# Mutating a Nanobody Against an Actinomycete NIPSNAP Protein

A tryptophan on a helix was the landmark of this site on the NIPSNAP protein from Actinomycetes. The site also included arginines, glutamates and a stretch of strand. All structures and binding outcomes described here were predicted by computer, and none was measured.

Target sequence: MPRTTQLRTYTIKPEMLDAWLGLWHTEIVPLRRAHGFEIGLAWVDREHSRFVWLIAYDGEDGFAAANARYWNSPERERMPLQPEDYLVGSEVRDVEPA

Starting nanobody: EVQLVESGGGLVQPGGSLTLSCAASGFLIGAYAMAWYRQAPGKKRELVAGVRNGRRTKYMDSVKGRFTISRDNAKNSVYLQMNSLRAEDTAVYYCAATDLDNINKKYWGQGTLVTVSS

The two are predicted to dock like this:
């Protein structure tokens, strides 16, 4: 399967922004890497409470299969972070190098 | 193309059982929260049962102990086992999928009719 890179834009509840950033760094990033994902750059727009980041996967089984394994893993199930507790919206787009 | 196709609805007597099935195509349900909703005539659509990415389930109070939701990621399918059916369970039942990575993205099936007649 070819490499898949996703640009993810999250709108975060303003009162949860700092908590999201902490948990993203401590919980999401390490577990995503353990499942073979590459974590690219990430940005926060504090004025609009938006978080933008890149995630990629180039394993032979493809991004969708790896993503399903991540979500079904015991570690993800135990994670104290559920998206709906932090996010009011999200946008996910496939992107490629310019 | 993304589709959710429900099956297994029908006419059943009170106290009877039915198994509803929902087959997904065009996406892998493993990254989705899966649920069954129902809508009776003149009522709002209501959540019946849900199962997140793992084994965590939730049920509306009136069906707890009688209905069981399950998922089979290998078959890309979700099921609702309905036992001890009552007339109040008569409704169109809908399968729904919510993308765990894209929380505004929700897919709906076309529904399957369950009629519990006295």
């Amino acid at each position: 399967m070819p490499r898949t890179t996703q640009l993810r834009t999250y709108t975060i509840k303003p009162e949860m922004l700092d908590a999201w950033l902490g948990l993203w760094h401590t919980e999401i990033v390490p577990l995503r890497r353990a499942h073979g994902f590459e974590i690219g750059l990430a940005w926060v727009d504090r004025e609009h409470s938006r978080f933008v980041w890149l995630i990629a996967y180039d394993g032979e089984d493809g991004f969708a299969a790896a993503n399903a394994r991540y979500w079904n893993s015991p570690e993800r199930e135990r994670m104290p972070l559920q998206p709906e507790d932090y996010l009011v919206g999200s946008e996910v787009r496939d992107v490629e190098p310019a | 193309e993304v589709q959710l196709v429900e099956s297994g609805g029908g006419l059943v007597q009170p106290g009877g059982s039915l198994t509803l099935s929902c087959a997904a195509s065009g996406f892998l349900i493993g990254a989705y929260a899966m649920a069954w909703y129902r809508q009776a005539p003149g009522k709002k659509r209501e959540l019946v049962a849900g199962v997140r990415n793992g084994r965590r389930t939730k049920y509306m109070d009136s069906v707890k102990g009688r209905f069981t939701i399950s998922r089979d990621n290998a078959k890309n399918s979700v099921y609702l086992q309905m036992n001890s059916l009552r007339a109040e369970d008569t409704a169109v039942y809908y399968c729904a999928a919510t993308d765990l990575d894209n929380i505004n993205k929700k897919y709906w099936g076309q529904g399957t009719l369950v009629t519990v007649s006295s």

The nanobody's binding loops, CDR1, CDR2 and CDR3, all met that tryptophan, target Trp71. Each design was compared with the parent sequence, meaning the best so far. Residues belong to the nanobody unless identified as the target's.

## Arg52 to Asp, Arg56 to Tyr, Asp101 to Phe

In CDR2, Arg52 formed a salt bridge with target Glu84, and Arg56 grazed target Glu77. In CDR3, Asp101 paired with target Arg8 and Arg32 and hydrogen-bonded to target Asn67 and Trp71. The modelled interface deteriorated sharply, and no reliable pose emerged. Lost charge pairing was a plausible cause, though no single mutation could be blamed.

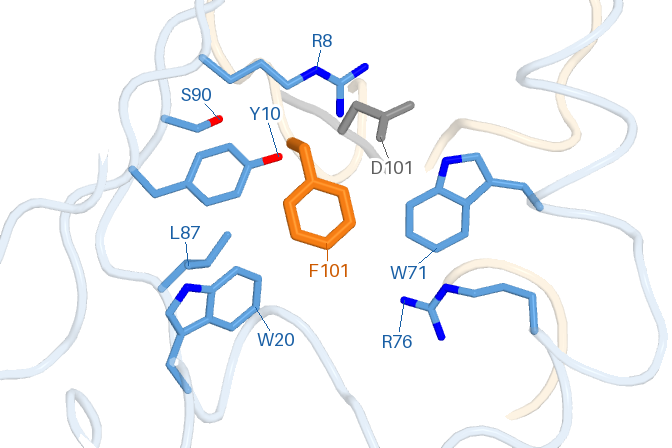
Asp101 (gray) to Phe (orange), with target residues including Arg8, Tyr10 and Trp71 in blue. Dashes in these pictures mark polar contacts in a single prediction; the text follows the consensus of the predictions, so the two can differ.

## Gly54 to Ser, Leu100 to Val, Lys106 to Ala

Gly54 in CDR2 brushed target Glu77. In CDR3, Leu100 lay against target Trp71, while Lys106 had no lasting contact. This design was expected to be a weaker binder. Val100 still met the ring, but CDR1 lost contacts with target Ala64 and Asn72, suggesting that the nanobody had shifted.

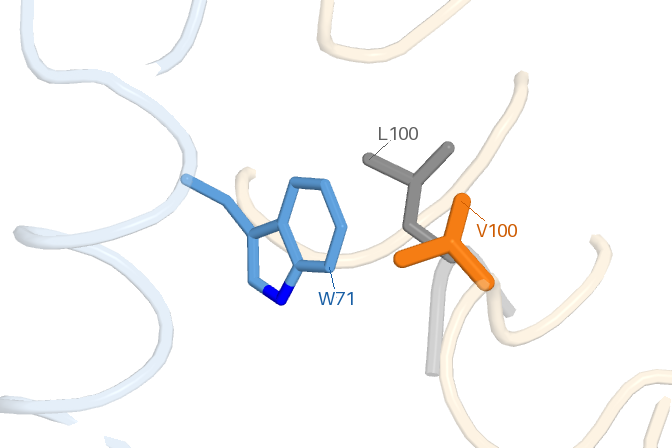
Leu100 to Val beside target Trp71.

## Leu28 to Glu, Arg52 to Lys, Asn53 to Leu

Leu28 in CDR1 rested on target Ala64, Arg52 engaged target Gln82 and Glu84, and Asn53 hydrogen-bonded to the backbone of target Trp71. The modelled interface deteriorated. Lys52 kept the salt bridge and Leu53 lay against target Trp71 and Arg76, but both positions lost their hydrogen bonds, and Glu28 only skimmed target Ala68. Any of these losses may have contributed.

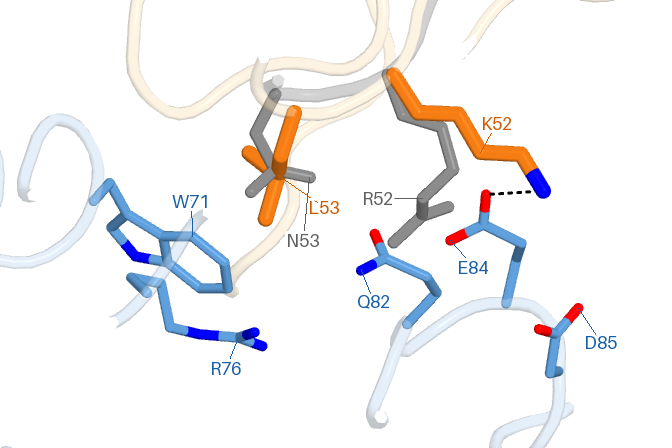
Asn53 to Leu and Arg52 to Lys near target Trp71, Arg76 and Glu84, with the old binder overlaid on the new pose.

## Leu28 to Phe, Arg56 to Gly, Ile103 to Val

Leu28 touched target Ala64, Arg56 skimmed target Glu77, and Ile103 in CDR3 lay over target Leu87 and Gly89. The prediction was for a weaker binder. Without a dependable pose, contacts could not explain why.

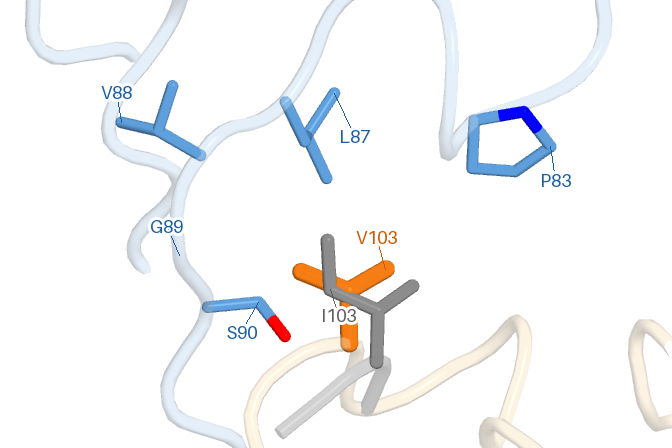
Ile103 to Val near target Leu87, Val88 and Gly89.

## Ala31 to Val

The methyl group of Ala31, in CDR1, sat against target Trp71. With valine, the modelled interface deteriorated, and the nanobody's placement became uncertain. A branched side chain may have been too bulky beside the ring.

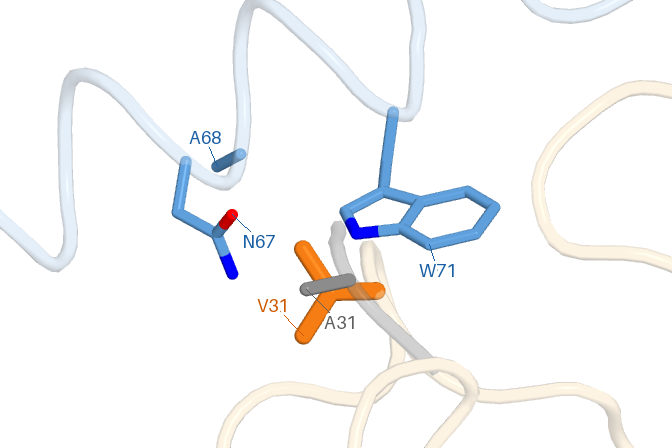
Ala31 to Val near target Asn67, Ala68 and Trp71.

## Asp101 to Leu

Asp101, the partner of target Arg8 and Arg32, was next changed alone. A weaker binder was expected. Leu101 touched target Tyr10, but the salt bridges vanished and neighboring Asn102 and Ile103 lost contacts. Leucine resembles aspartate in shape, so the missing charge and hydrogen bonds were the likely cause.

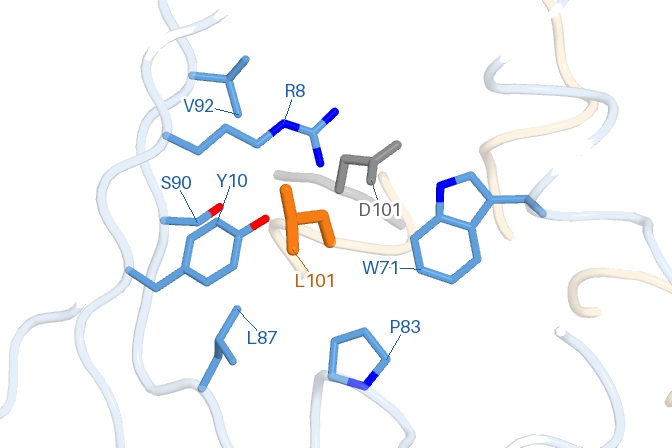
Asp101 to Leu near target Arg8, Tyr10 and Trp71.

## Leu100 to Lys

Leu100 offered target Trp71 a nonpolar surface. The modelled interface deteriorated with lysine there. Lys100 still reached the ring, but contacts with target Ala64, Glu77 and Ser90 were lost elsewhere. A positive charge may have been unwelcome in a loop facing the target's arginines.

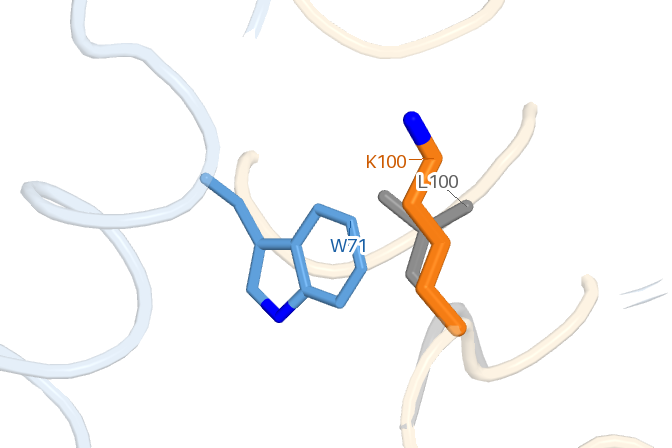
Leu100 to Lys beside target Trp71.

## Asn53 to Asp

Asn53 leaned on target Trp71 and hydrogen-bonded to its backbone. The modelled interface was about as good as before, and the parent sequence was retained. Asp53 only brushed target Trp71 and Gln82, which suggested that the original hydrogen bond was dispensable.

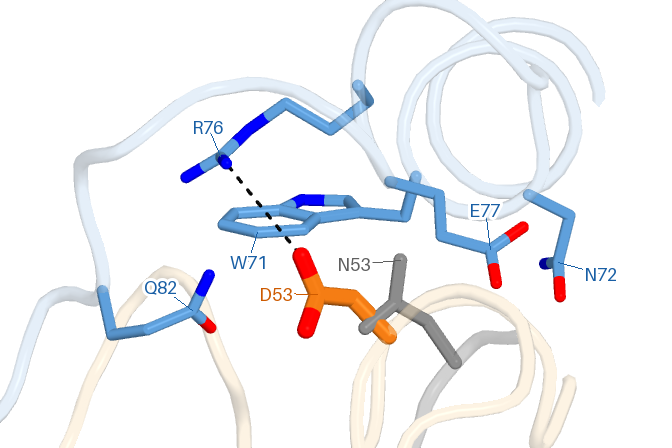
Asn53 to Asp near target Trp71, Glu77 and Gln82.

## Gly54 to Lys, Asn102 to Asp, Lys106 to Glu

Gly54 hardly reached target Glu77, Asn102 hydrogen-bonded to target Ser90 and touched target Val92, and Lys106 had no regular partner. The modelled interface improved, and this design became the parent sequence.

Lys54 settled against target Glu77, and Asp102 kept the asparagine's contacts. Asp101 gained a backbone hydrogen bond to target Tyr10, and CDR1 gained packing, although Asn53 and Arg55 lost contacts. Lysine near a glutamate and a more acidic CDR3 may have matched the target's charges better, but the mutations were not tested separately.

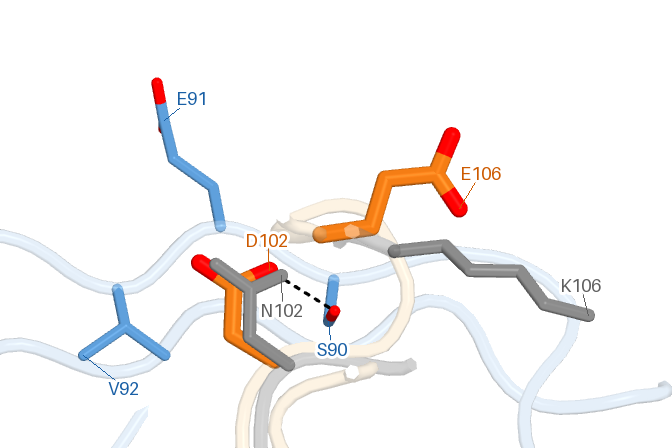
Asn102 to Asp and Lys106 to Glu, with target Ser90, Glu91 and Val92.

## Asp101 to Tyr

In the new parent sequence, Asp101 still bridged target Arg8 and Arg32. The tyrosine design was expected to be a much weaker binder, and it could not be placed with confidence. The neutral ring presumably left the arginines without a countercharge and may also have crowded them.

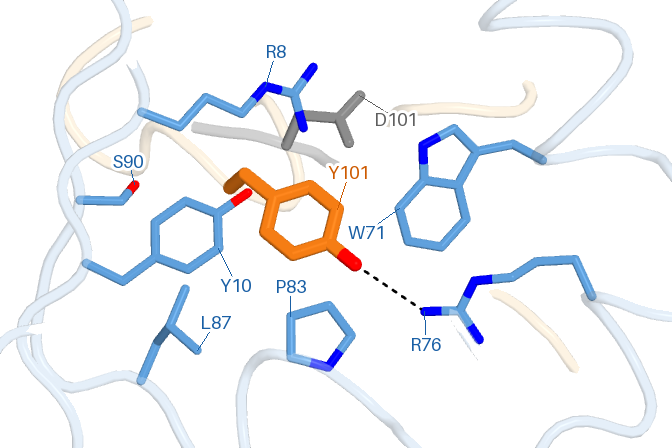
Asp101 to Tyr near target Arg8, Tyr10 and Trp71.

## Arg52 to Leu, Leu100 to Phe, Asp101 to Val

Arg52 paired with target Glu84, Leu100 met target Trp71, and Asp101 held the target's arginines. Replacing them made the modelled interface deteriorate. Phe100 stayed on the ring and Val101 touched target Tyr10 and Trp71, while Leu52 scarcely reached target Glu84. Nonpolar packing apparently did not make up for the salt bridges.

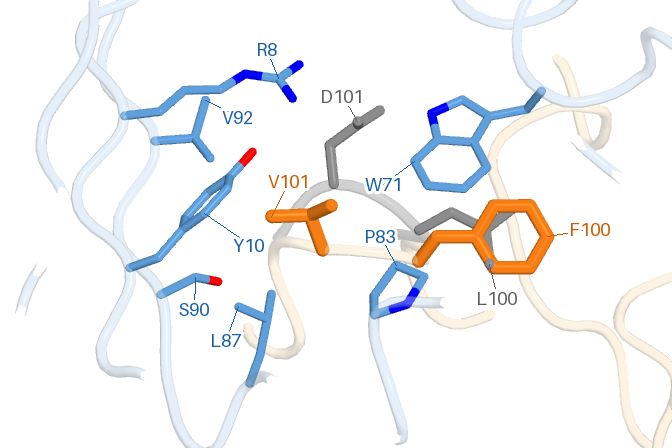
Asp101 to Val and Leu100 to Phe near target Arg8, Tyr10 and Trp71.

## Thr98 to Ile, Leu100 to Pro, Asp102 to Asn

Within CDR3, Thr98 had no persistent contact, Leu100 lay on target Trp71, and Asp102 engaged target Ser90 and Val92. A far weaker binder was predicted, with no trustworthy pose. Proline restricts the backbone and might have distorted the loop, but its effect was not isolated.

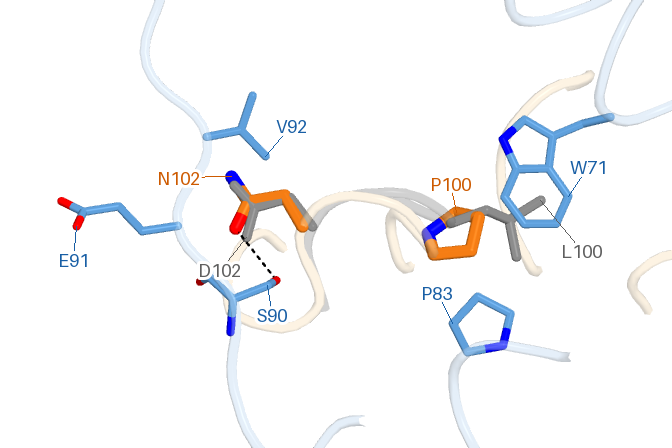
Asp102 to Asn and Leu100 to Pro near target Trp71, Ser90 and Val92.

## Asp101 to Ala

This mutation removed the carboxylate that engaged target Arg8, Arg32, Asn67 and Trp71. The modelled interface deteriorated severely. Ala101 made only a backbone hydrogen bond to target Ser90. Because alanine adds no bulk, the result pointed to loss of the carboxylate as the problem shared by every substitution here.

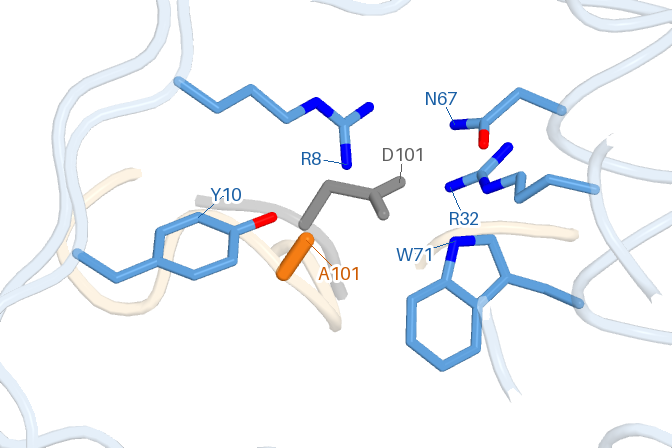
Asp101 to Ala near target Arg8, Arg32, Asn67 and Trp71.

## Arg52 to His

Arg52 hydrogen-bonded to target Gln82 and paired with target Glu84. Histidine was expected to give a weaker binder. His52 kept the hydrogen bond but lost the salt bridge, and CDR1 shed some packing. Shorter and mostly neutral, histidine was probably a poorer partner for glutamate.

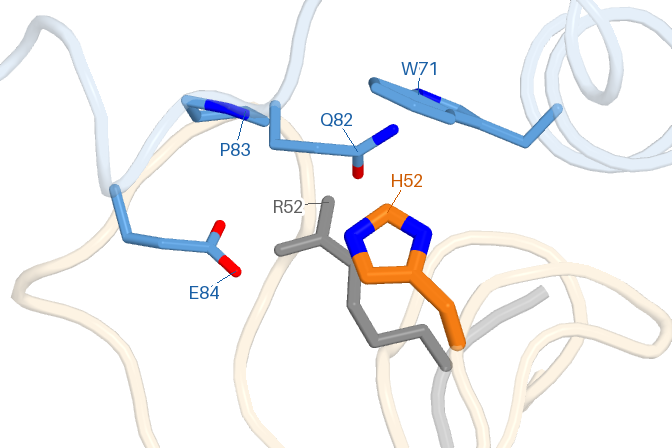
Arg52 to His near target Gln82 and Glu84.

## Gly30 to Ala

Gly30 in CDR1 made a backbone hydrogen bond to target Asn72. The alanine design was expected to be a stronger binder and became the parent sequence. Ala30 nestled against target Ala68 and Asn72, although Leu28, Ala31 and Arg52 each gave up some contact. The methyl group may have filled a gap beside the helix or steadied the loop.

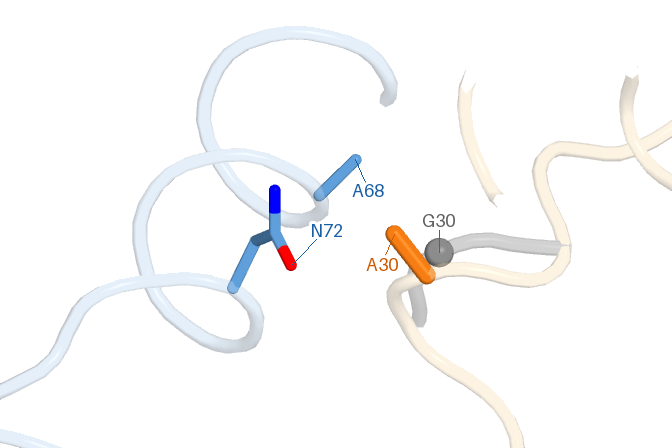
Gly30 to Ala beside target Ala68 and Asn72.

## Ala31 to Asn, Arg56 to Leu, Asp102 to His

Ala31 touched target Trp71, Arg56 now rested on target Gln82, and Asp102 met target Ser90 and Val92. The modelled interface deteriorated greatly, leaving no credible pose. Crowding at position 31 would fit the earlier valine result, but the other mutations could also have been responsible.

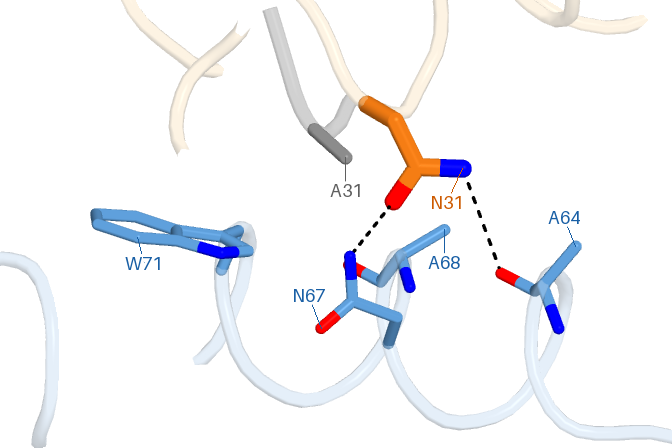
Ala31 to Asn near target Asn67, Ala68 and Trp71.

## Gly30 to Ala, Gly54 to Lys, Asn102 to Asp and Lys106 to Glu together

The best design carried these four mutations. Its interface was modelled with confidence, and it was expected to be a far stronger binder than the starting nanobody.

Final sequence: EVQLVESGGGLVQPGGSLTLSCAASGFLIAAYAMAWYRQAPGKKRELVAGVRNKRRTKYMDSVKGRFTISRDNAKNSVYLQMNSLRAEDTAVYYCAATDLDDINKEYWGQGTLVTVSS

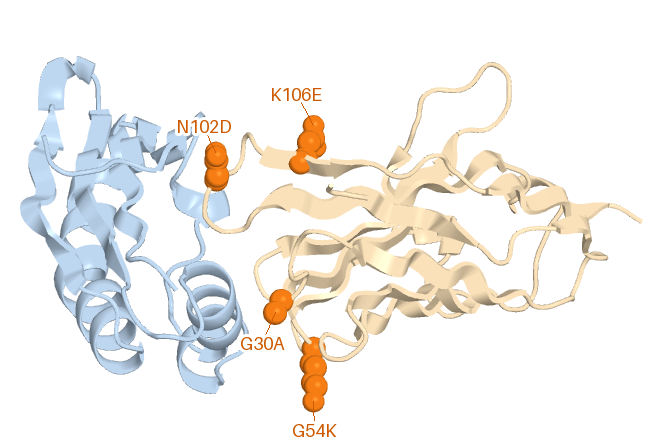
The final complex, with the target pale blue, the binder pale orange and side chains that differ from the start as orange spheres.

Above all, the predictions favored aspartate at binder position 101, facing target Arg8 and Arg32. Around target Trp71 they favored a small Ala31 and a nonpolar Leu100, with Ala30 against the same helix. Long, positive side chains suited CDR2, where Arg52 paired with target Glu84 and Arg55 with target Glu77. Asp102, Ile103 and Asn104 hydrogen-bonded to the target's strand at Ser90. Lys54, Asp102 and Glu106 were favored only as a group, while position 53 tolerated aspartate.

The predictions argued against nonpolar or aromatic residues at binder position 101, added bulk at 31, lysine at 100 and loss of the positive charge at 52.